Nanobody designs against hydroxymyristoyl-ACP dehydratase

A tyrosine near the end of the chain is the only aromatic residue at this site on the target, hydroxymyristoyl-ACP dehydratase from Bacteroidaceae. It sits in a helix, while most of the site lies on strands that mix hydrophobic, polar and charged side chains.

Target sequence: MLLENFYKIIHIKEREDGKQEIEIELNPGHVLYQGHFPGQPVVPGVCTLQIIKESAEQIASQPLQYVQIASSKFLSAINPLETPLLQLFIRLEKTEEHLFKLQAEGICNGKEFIKLKAVLMASKYQ

Starting nanobody: QVQLVESGGGLVQAEGSLRLSCLVSGDFDIYYMMGWYRQAPGKQREFVARITKFGSTDYADSVRGRFTISKDNSKKTLYLQMGSLQPEDTAVYYCRLLSFDDYWGQGTQVTVSS

This is the structural model for those sequences.
Amino acid sequence: MLLENFYKIIHIKEREDGKQEIEIELNPGHVLYQGHFPGQPVVPGVCTLQIIKESAEQIASQPLQYVQIASSKFLSAINPLETPLLQLFIRLEKTEEHLFKLQAEGICNGKEFIKLKAVLMASKYQ
Amino acid sequence: QVQLVESGGGLVQAEGSLRLSCLVSGDFDIYYMMGWYRQAPGKQREFVARITKFGSTDYADSVRGRFTISKDNSKKTLYLQMGSLQPEDTAVYYCRLLSFDDYWGQGTQVTVSS
């Protein structure tokens, strides 16, 4: 697991429109930021994808893995020392046996940092 | 945009065979799962067969052993080999690319006479 002690989920709340709202607190002291980047920590894009996947696993109550990225837009950089709080909005819909359609949007300090559409699969059926 | 063009449908006698093709415009290798569905008049569209990016297949019980799904990545084509056809297999057959926004073909008619 790449992301030990990288973040924690503070809050999960189901909205009336069926989306899940997830509040994330980053650990700005994580060792990863020593190399990415010295003097100017930036959350790597792959880490945001991992956080979204792990949030979807909480929603679905089972291990998942990405099997298809339909679209991904990395819209702004995140400096965890400036803004350690992320807000995710996730829709997760089961559409085939062991497949889930994922739509996610992330906001940090009032700015959108990611828009993601993906397909995930339950890991124990791979 | 992605376009799906089905072909290979037609009229066939019972116990006959047909091979359906679905030609995909655009990217082909990005889709984890592809499949065939069918809809008989007055009935809901039903699953027939699916294949994953890595070649794993699954079939509806009503066609297992008679139909074979396959794909050719170089030709960007999904196939359905249909054997031992029965009148109950009469339907419009649709190919599908599973994505966040699923893509469907326009359908090809298969009619099996007794």
């Amino acid at each position: 697991m790449l992301l030990e002690n990288f973040y924690k989920i503070i809050h999960i709340k189901e909205r009336e429109d069926g989306k899940q709202e997830i509040e994330i607190e980053l650990n700005p002291g994580h060792v990863l930021y020593q190399g990415h980047f010295p003097g100017q920590p930036v959350v790597p894009g792959v880490c945001t994808l991992q956080i979204i996947k792990e949030s979807a696993e909480q929603i679905a109550s089972q291990p998942l893995q990405y099997v298809q990225i339909a679209s991904s837009k990395f819209l702004s950089a995140i400096n965890p020392l400036e803004t350690p709080l992320l807000q995710l909005f996730i829709r997760l819909e089961k559409t085939e046996e062991h497949l889930f359609k994922l739509q996610a949007e992330g906001i940090c300090n009032g700015k959108e940092f990611i828009k993601l559409k993906a397909v995930l699969m339950a890991s124990k059926y791979q | 945009q992605v376009q799906l063009v089905e072909s290979g449908g037609g009229l066939v006698q019972a116990e006959g065979s047909l091979r359906l093709s679905c030609l995909v415009s655009g990217d082909f290798d990005i889709y984890y799962m592809m499949g065939w569905y069918r809809q008989a008049p007055g009935k809901q569209r039903e699953f027939v067969a699916r294949i994953t990016k890595f070649g794993s297949t699954d079939y509806a019980d009503s066609v297992r052993g008679r139909f074979t799904i396959s794909k050719d990545n170089s030709k960007k084509t999904l196939y359905l080999q249909m054997g031992s056809l029965q009148p109950e297999d009469t339907a419009v057959y649709y190919c599908r690319l599973l994505s966040f926004d699923d893509y469907w073909g326009q359908g090809t008619q298969v009619t099996v006479s007794s």

All structures here are computed, and the effect of each swap is inferred from a model's assessment of the interface rather than measured. Numbering is sequential along each chain and follows no antibody scheme.

In the starting binder, Y32 and M33 of CDR1 lie against target L99, while R50 of CDR2 and R96 of CDR3 form salt bridges with target E96. Also in CDR3, L98 rests on target E96, L99 and V119, and S99, F100 and D102 all meet target K101. Every swap is made in the binder, on the best sequence so far, called the working design.

1. What happens when Y32K in CDR1 is paired with F100W in CDR3? Prediction: This design scores far below the start. Before the swaps, binder Y32 lies against target V67, L99 and M121, and binder F100 against target K101, L102, Q103 and K117. Afterward the model cannot place the nanobody reliably. A charge on a hydrophobic patch or an oversized ring could be responsible, and the start remains the working design.

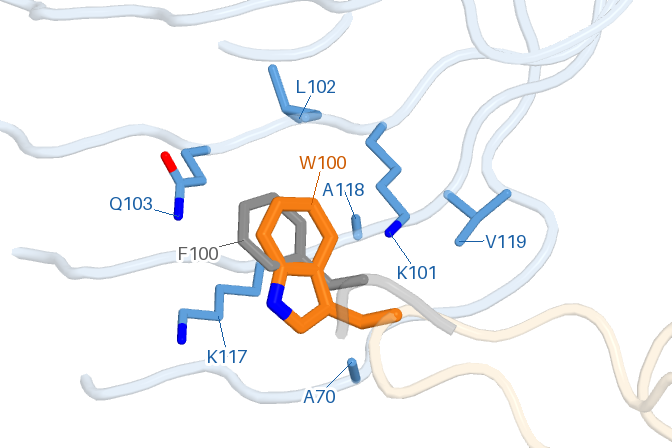
F100W beside target K101, Q103 and K117, with the old side chain in gray, the new one in orange and target residues in blue. Each close-up shows one of several predicted models, with close polar atoms joined by dashes; a bond that most other predictions lack is treated as absent in the text.

2. How does the binder fare with Y32V in CDR1 and S56K in CDR2? Prediction: The pair is predicted to improve binding. Binder V32 keeps target V67 and L99 and trades M121 for V119, while binder K56 reaches target Y125, where serine had no stable partner. Binder T52 also meets Y125, and binder R50 gains a salt bridge with target E97, although binder S99 loses its hydrogen bonds. A compact valine may suit the hydrophobic patch, and lysine's long chain can lie along a ring, but neither swap is tested alone. Both enter the working design.

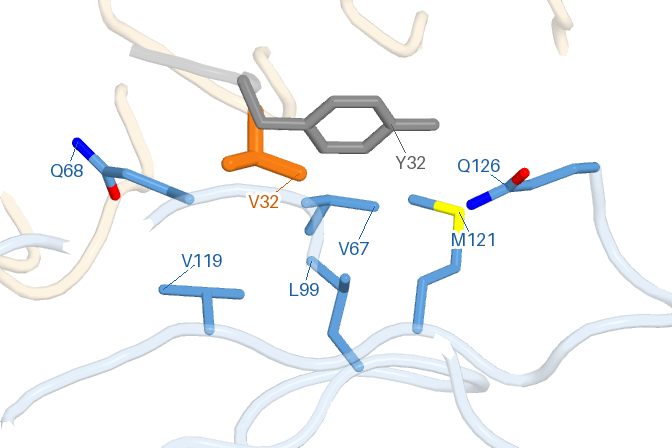
Y32V with target V67, L99, V119 and M121.

3. What follows from V32F in CDR1 together with F100S in CDR3? Prediction: By the model, this design is much less likely to bind. In the working design, binder V32 touches target V67, L99 and V119, and binder F100 spreads across target A70, K101, Q103, K117, A118 and V119. The variant has no dependable pose. Serine probably cannot replace so broad a contact, though added bulk at position 32 may also matter. Neither swap is kept.

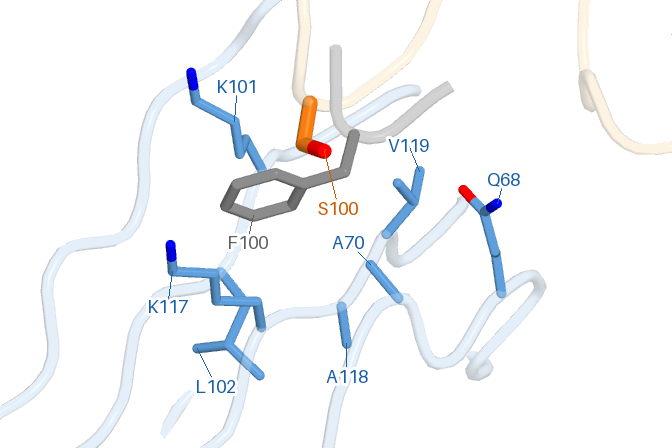
F100S laid onto the earlier design's pose, near target A70, K101, K117 and V119.

4. What do I30S and M33F, both in CDR1, do? Prediction: They are predicted to boost binding greatly. Binder position 30 only grazes target Q68, before and after. Binder F33 keeps methionine's contacts with target E96 and L99 and extends to M121 and Y125. Elsewhere, binder L98 gains target T95, and binder R50 loses its bridge to target E97. The ring plausibly fills the space between the strands and the tyrosine, although a contribution from I30S cannot be excluded. Both swaps carry forward.

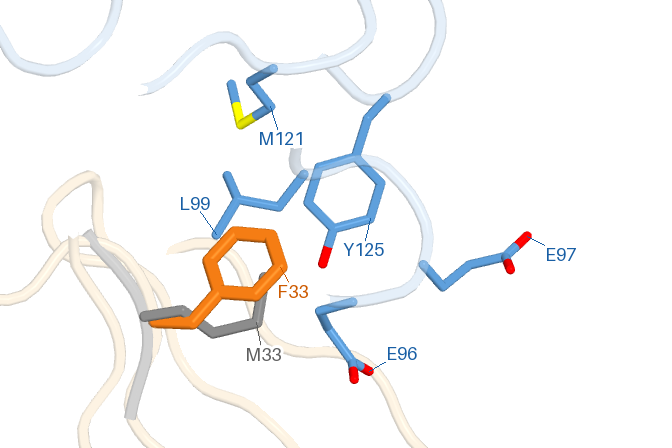
M33F among target E96, L99, M121 and Y125.

5. How do V32F and F100S behave on this new background? Prediction: The pair is predicted to be strongly deleterious again. Binder V32 starts out against target V67 and L99, and binder F100 has the same broad footprint as before. With the swaps, no convincing arrangement of the complex emerges. The recent CDR1 changes apparently cannot compensate, so the working design stands.

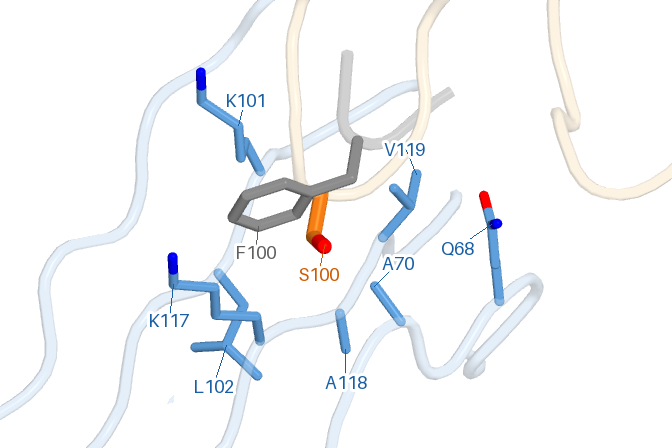
F100S with target Q68, A70, K101 and V119.

6. What is the effect of F33L alone in CDR1? Prediction: Leucine is predicted to impair binding. Binder F33 touches target E96, L99, M121 and Y125, whereas L33 retains only L99. The hydrogen bond from binder R50 to target Y125 also disappears. Hydrophobic character alone seems insufficient here, and the reach of a flat ring probably matters. F33 stays.

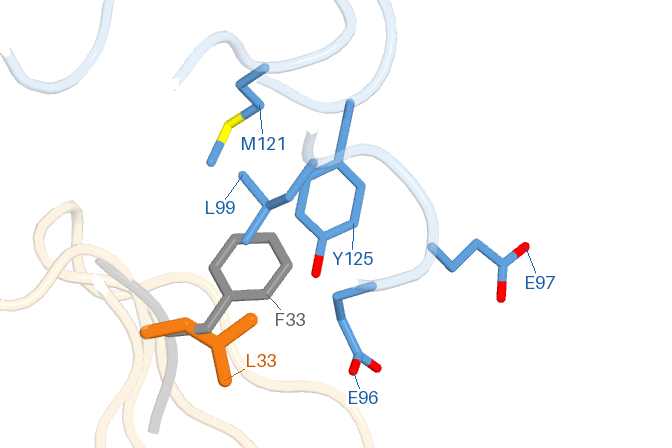
F33L near target E96, L99, M121 and Y125.

7. Does Y31W in CDR1 change anything? Prediction: The swap is predicted to be beneficial. Neither tyrosine nor tryptophan makes a lasting contact with the target from this position, so the contacts do not explain the gain. W31 joins the working design.

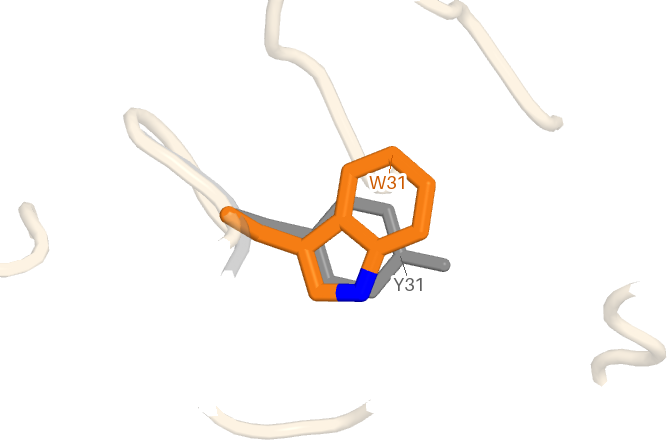
Y31W, with no target residue close enough to be drawn.

8. What comes of F33Y in CDR1 with D58Y in CDR2? Prediction: The design scores far below the working design. Binder Y33 holds target L99 but loses E96 and Y125. Binder D58 lies against target Y125 and hydrogen-bonds to it, whereas Y58 hardly reaches it. Binder K53 and F54 also let go of target V67. An added hydroxyl at 33 or a bulky ring at 58 may disturb the fit around the target tyrosine. Both swaps are dropped.

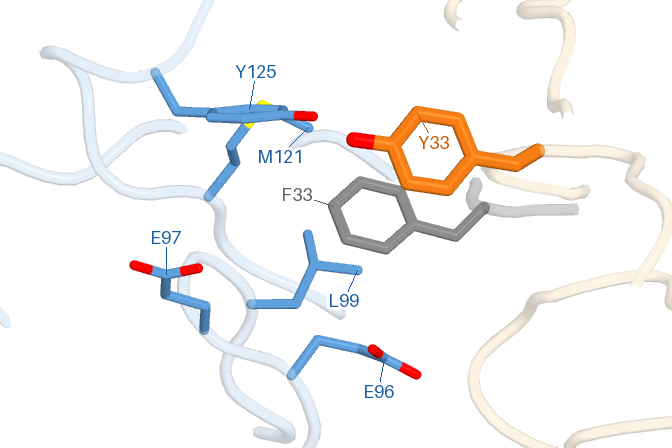
F33Y beside target E96, L99 and Y125.

9. How does F100D in CDR3 fare by itself? Prediction: It is predicted to diminish binding. Binder D100 keeps the backbone hydrogen bond to target Q68 and adds one to K101, but of the surface that phenylalanine covered, only target A70 remains. This suggests that backbone bonds cannot replace a ring lying on target V119 and, presumably, the hydrocarbon stems of K101 and K117. The working design keeps F100.

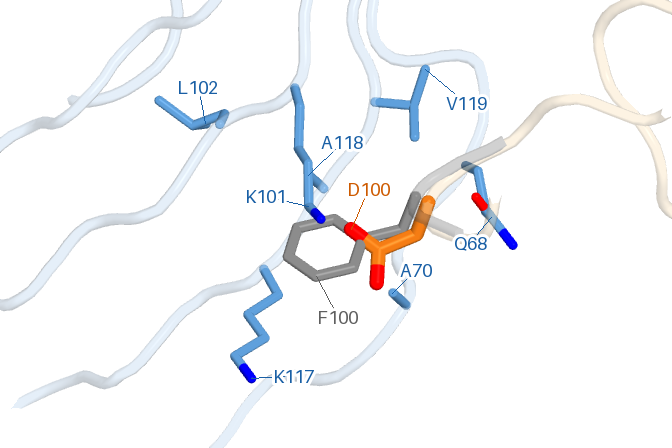
F100D among target Q68, A70, K101 and K117.

10. What if CDR3 takes both R96K and F100I? Prediction: Binding is much less likely, by the model. Binder K96 preserves the salt bridge with target E96 but loses arginine's hydrogen bond to the backbone of target T95. Binder I100 still touches target A70, K101, K117 and V119, yet misses Q103 and A118. A salt bridge gained between binder D102 and target K101 does not rescue the design. Shape seems to matter beyond charge and hydrophobicity at one or both positions, and neither swap is kept.

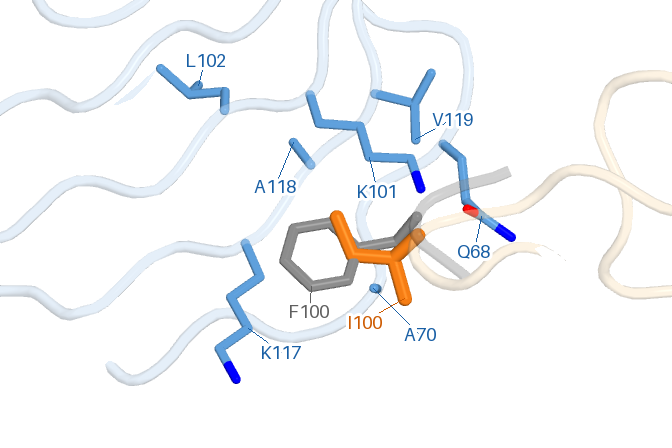
F100I with target A70, K101, K117, A118 and V119.

11. Where does a design with F33Y in CDR1 and R96K in CDR3 land? Prediction: It scores well below the working design, a large setback. Binder Y33 again retains only target L99, and binder K96 again lacks the bond to target T95. In CDR2, F54 leaves target V67 and M121, and K56 leaves target Y125. These modest chemical changes appear to shift the wider interface, though their shares cannot be separated. Both are set aside.

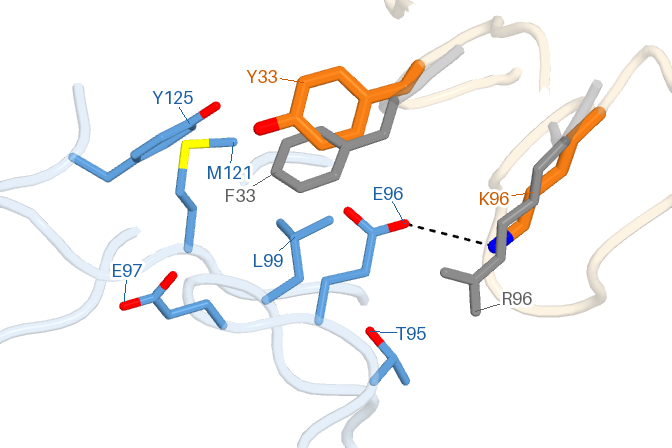
F33Y and R96K near target T95, E96, L99 and Y125.

12. What results from the adjacent CDR3 swaps L98Q and S99F? Prediction: Together they are predicted to impair binding severely. Binder L98 normally rests on target E96 and L99, while binder S99 just brushes target Q68 and V119. The model finds no trustworthy placement for the variant. Glutamine may spoil a nonpolar contact, or phenylalanine may lack room. The working design is unchanged.

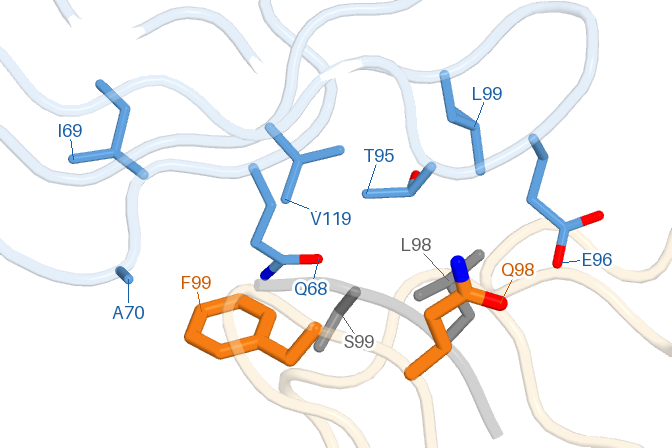
L98Q and S99F with target Q68, E96, L99 and V119.

13. How about R50W in CDR2 with S99A in CDR3? Prediction: This combination is predicted to be deleterious. Binder R50 forms a salt bridge with target E96 and a hydrogen bond with Y125, while W50 makes no consistent contact. Binder D58 loses target Y125 too. Alanine at 99 skims the target much as serine does, so the lost polar network is the likelier cause, although it is not isolated. Neither swap carries forward.

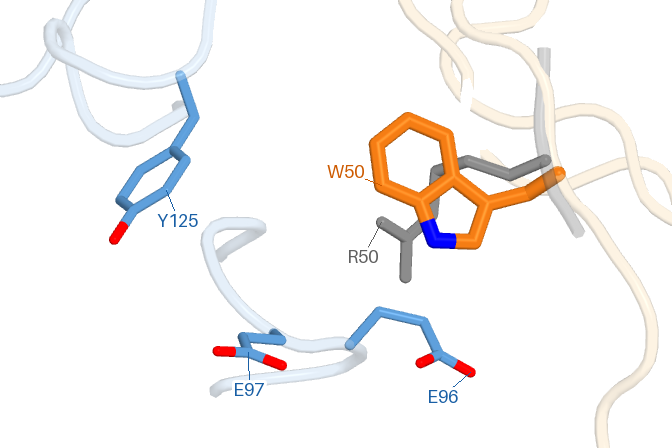
R50W beside target E96, E97 and Y125.

14. What do K53Y in CDR2 and S99D in CDR3 bring? Prediction: The model makes this design far less likely to bind. Binder K53 originally hydrogen-bonds to the backbone of target V67, and binder S99 sits at the fringe of target Q68 and V119. The new pose is too uncertain to read. Losing that bond or putting a charge near V119 could each be costly, and both swaps are discarded.

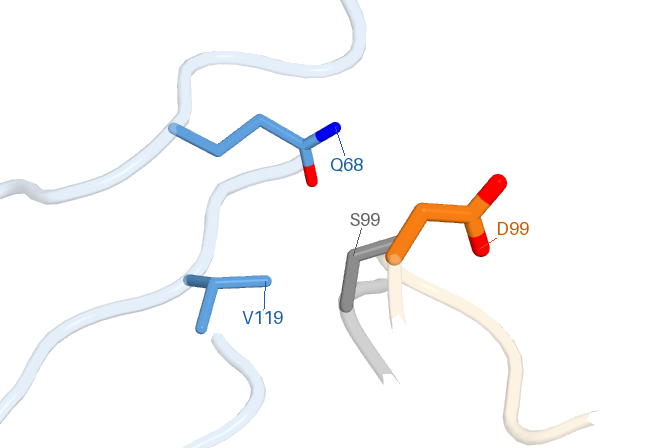
S99D with target Q68 and V119.

15. What happens with two asparagines, S30N in CDR1 and K56N in CDR2? Prediction: The design scores below the working design. Unlike serine, binder N30 settles against target Q68 and forms hydrogen bonds with it and the backbone of I69. However, binder N56 loses target Y125, and binder F33 loses target E96, L99 and Y125. The new polar contacts seem not to repay the lost packing, so S30 and K56 stay.

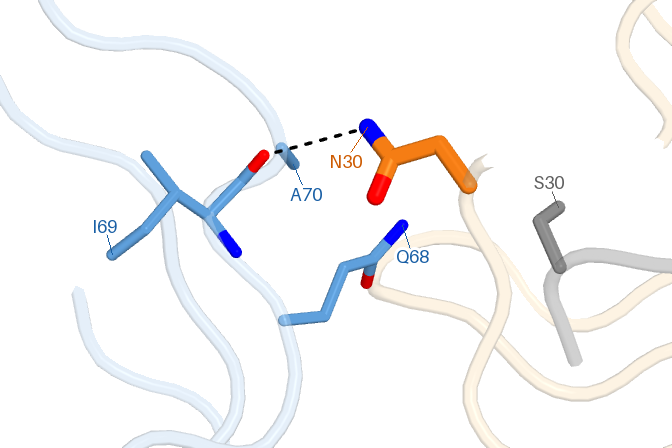
S30N near target Q68, I69 and A70.

16. How does the binder respond to K53S and F54T in CDR2? Prediction: The pair is predicted to diminish binding sharply. Binder K53 bonds to the backbone of target V67, and binder F54 covers target V67 and M121. Neither replacement holds a contact, and binder Y37 and R50 also lose their bonds to target E96. The shorter side chains probably cannot span the gap to the target. Neither is adopted.

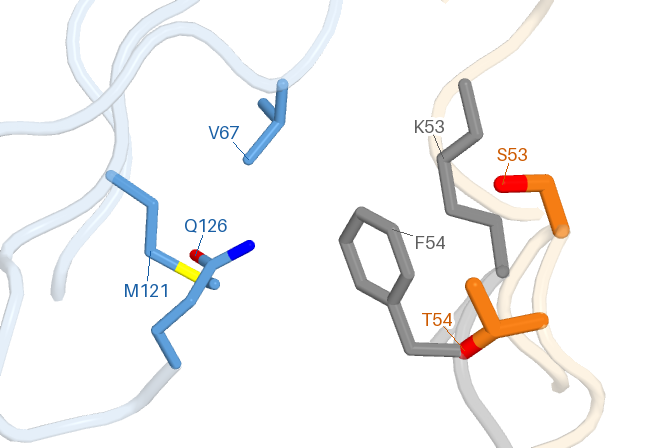
K53S and F54T beside target V67, M121 and Q126.

17. What does V32A in CDR1 do on its own? Prediction: It is predicted to be strongly deleterious. Binder V32 touches both target V67 and L99, whereas A32 reaches only V67. Removing two methyl groups probably leaves a gap in this hydrophobic patch, a small change with a large modelled cost. V32 is retained.

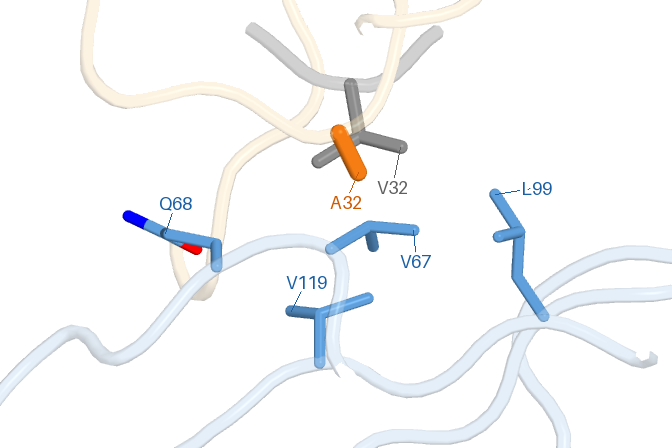
V32A with target V67, L99 and V119.

18. What is the outcome of R96Y with S99K in CDR3? Prediction: This design scores far below the working design. Binder R96 ordinarily pairs with target E96 and the backbone of T95, while binder S99 makes only glancing contact. The variant cannot be positioned with confidence. Tyrosine cannot form the salt bridge, and lysine may crowd position 99, but either explanation is an inference. Both swaps are left out.

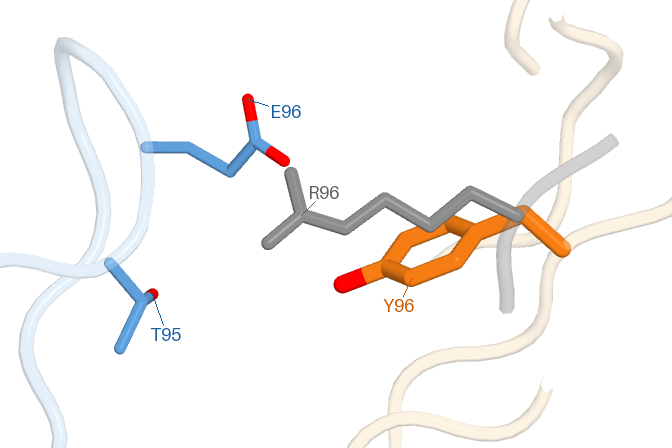
R96Y beside target T95 and E96.

The best design overall is design 7, which carries I30S, Y31W, Y32V, M33F and S56K. It scores far above the start, and its interface is modelled with confidence.

Final nanobody: QVQLVESGGGLVQAEGSLRLSCLVSGDFDSWVFMGWYRQAPGKQREFVARITKFGKTDYADSVRGRFTISKDNSKKTLYLQMGSLQPEDTAVYYCRLLSFDDYWGQGTQVTVSS

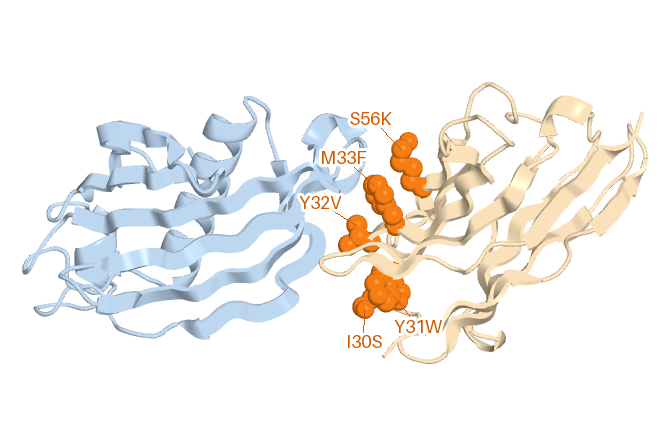
The whole final complex, with the target in pale blue, the binder in pale orange and the side chains that differ from the start as orange spheres.

Against this target, the predictions favor closely fitted nonpolar side chains: valine at binder position 32 against target V67 and L99, phenylalanine at 33 between target L99 and Y125, and phenylalanine at 100 across the surface around target A70, K117 and V119. Single swaps support each of these. They also favor tryptophan at 31, for reasons the contacts do not reveal.

Paired swaps give less direct support for the rest. The predictions favor keeping binder R50 and R96 on target E96, binder K56 and D58 around target Y125, binder K53 and F54 at target V67, and binder L98 on target L99, with a small residue at binder position 99. They argue against trimming position 32 to alanine, replacing the phenylalanine at 33 or 100 even with a similar residue, and giving up broad packing in exchange for extra hydrogen bonds.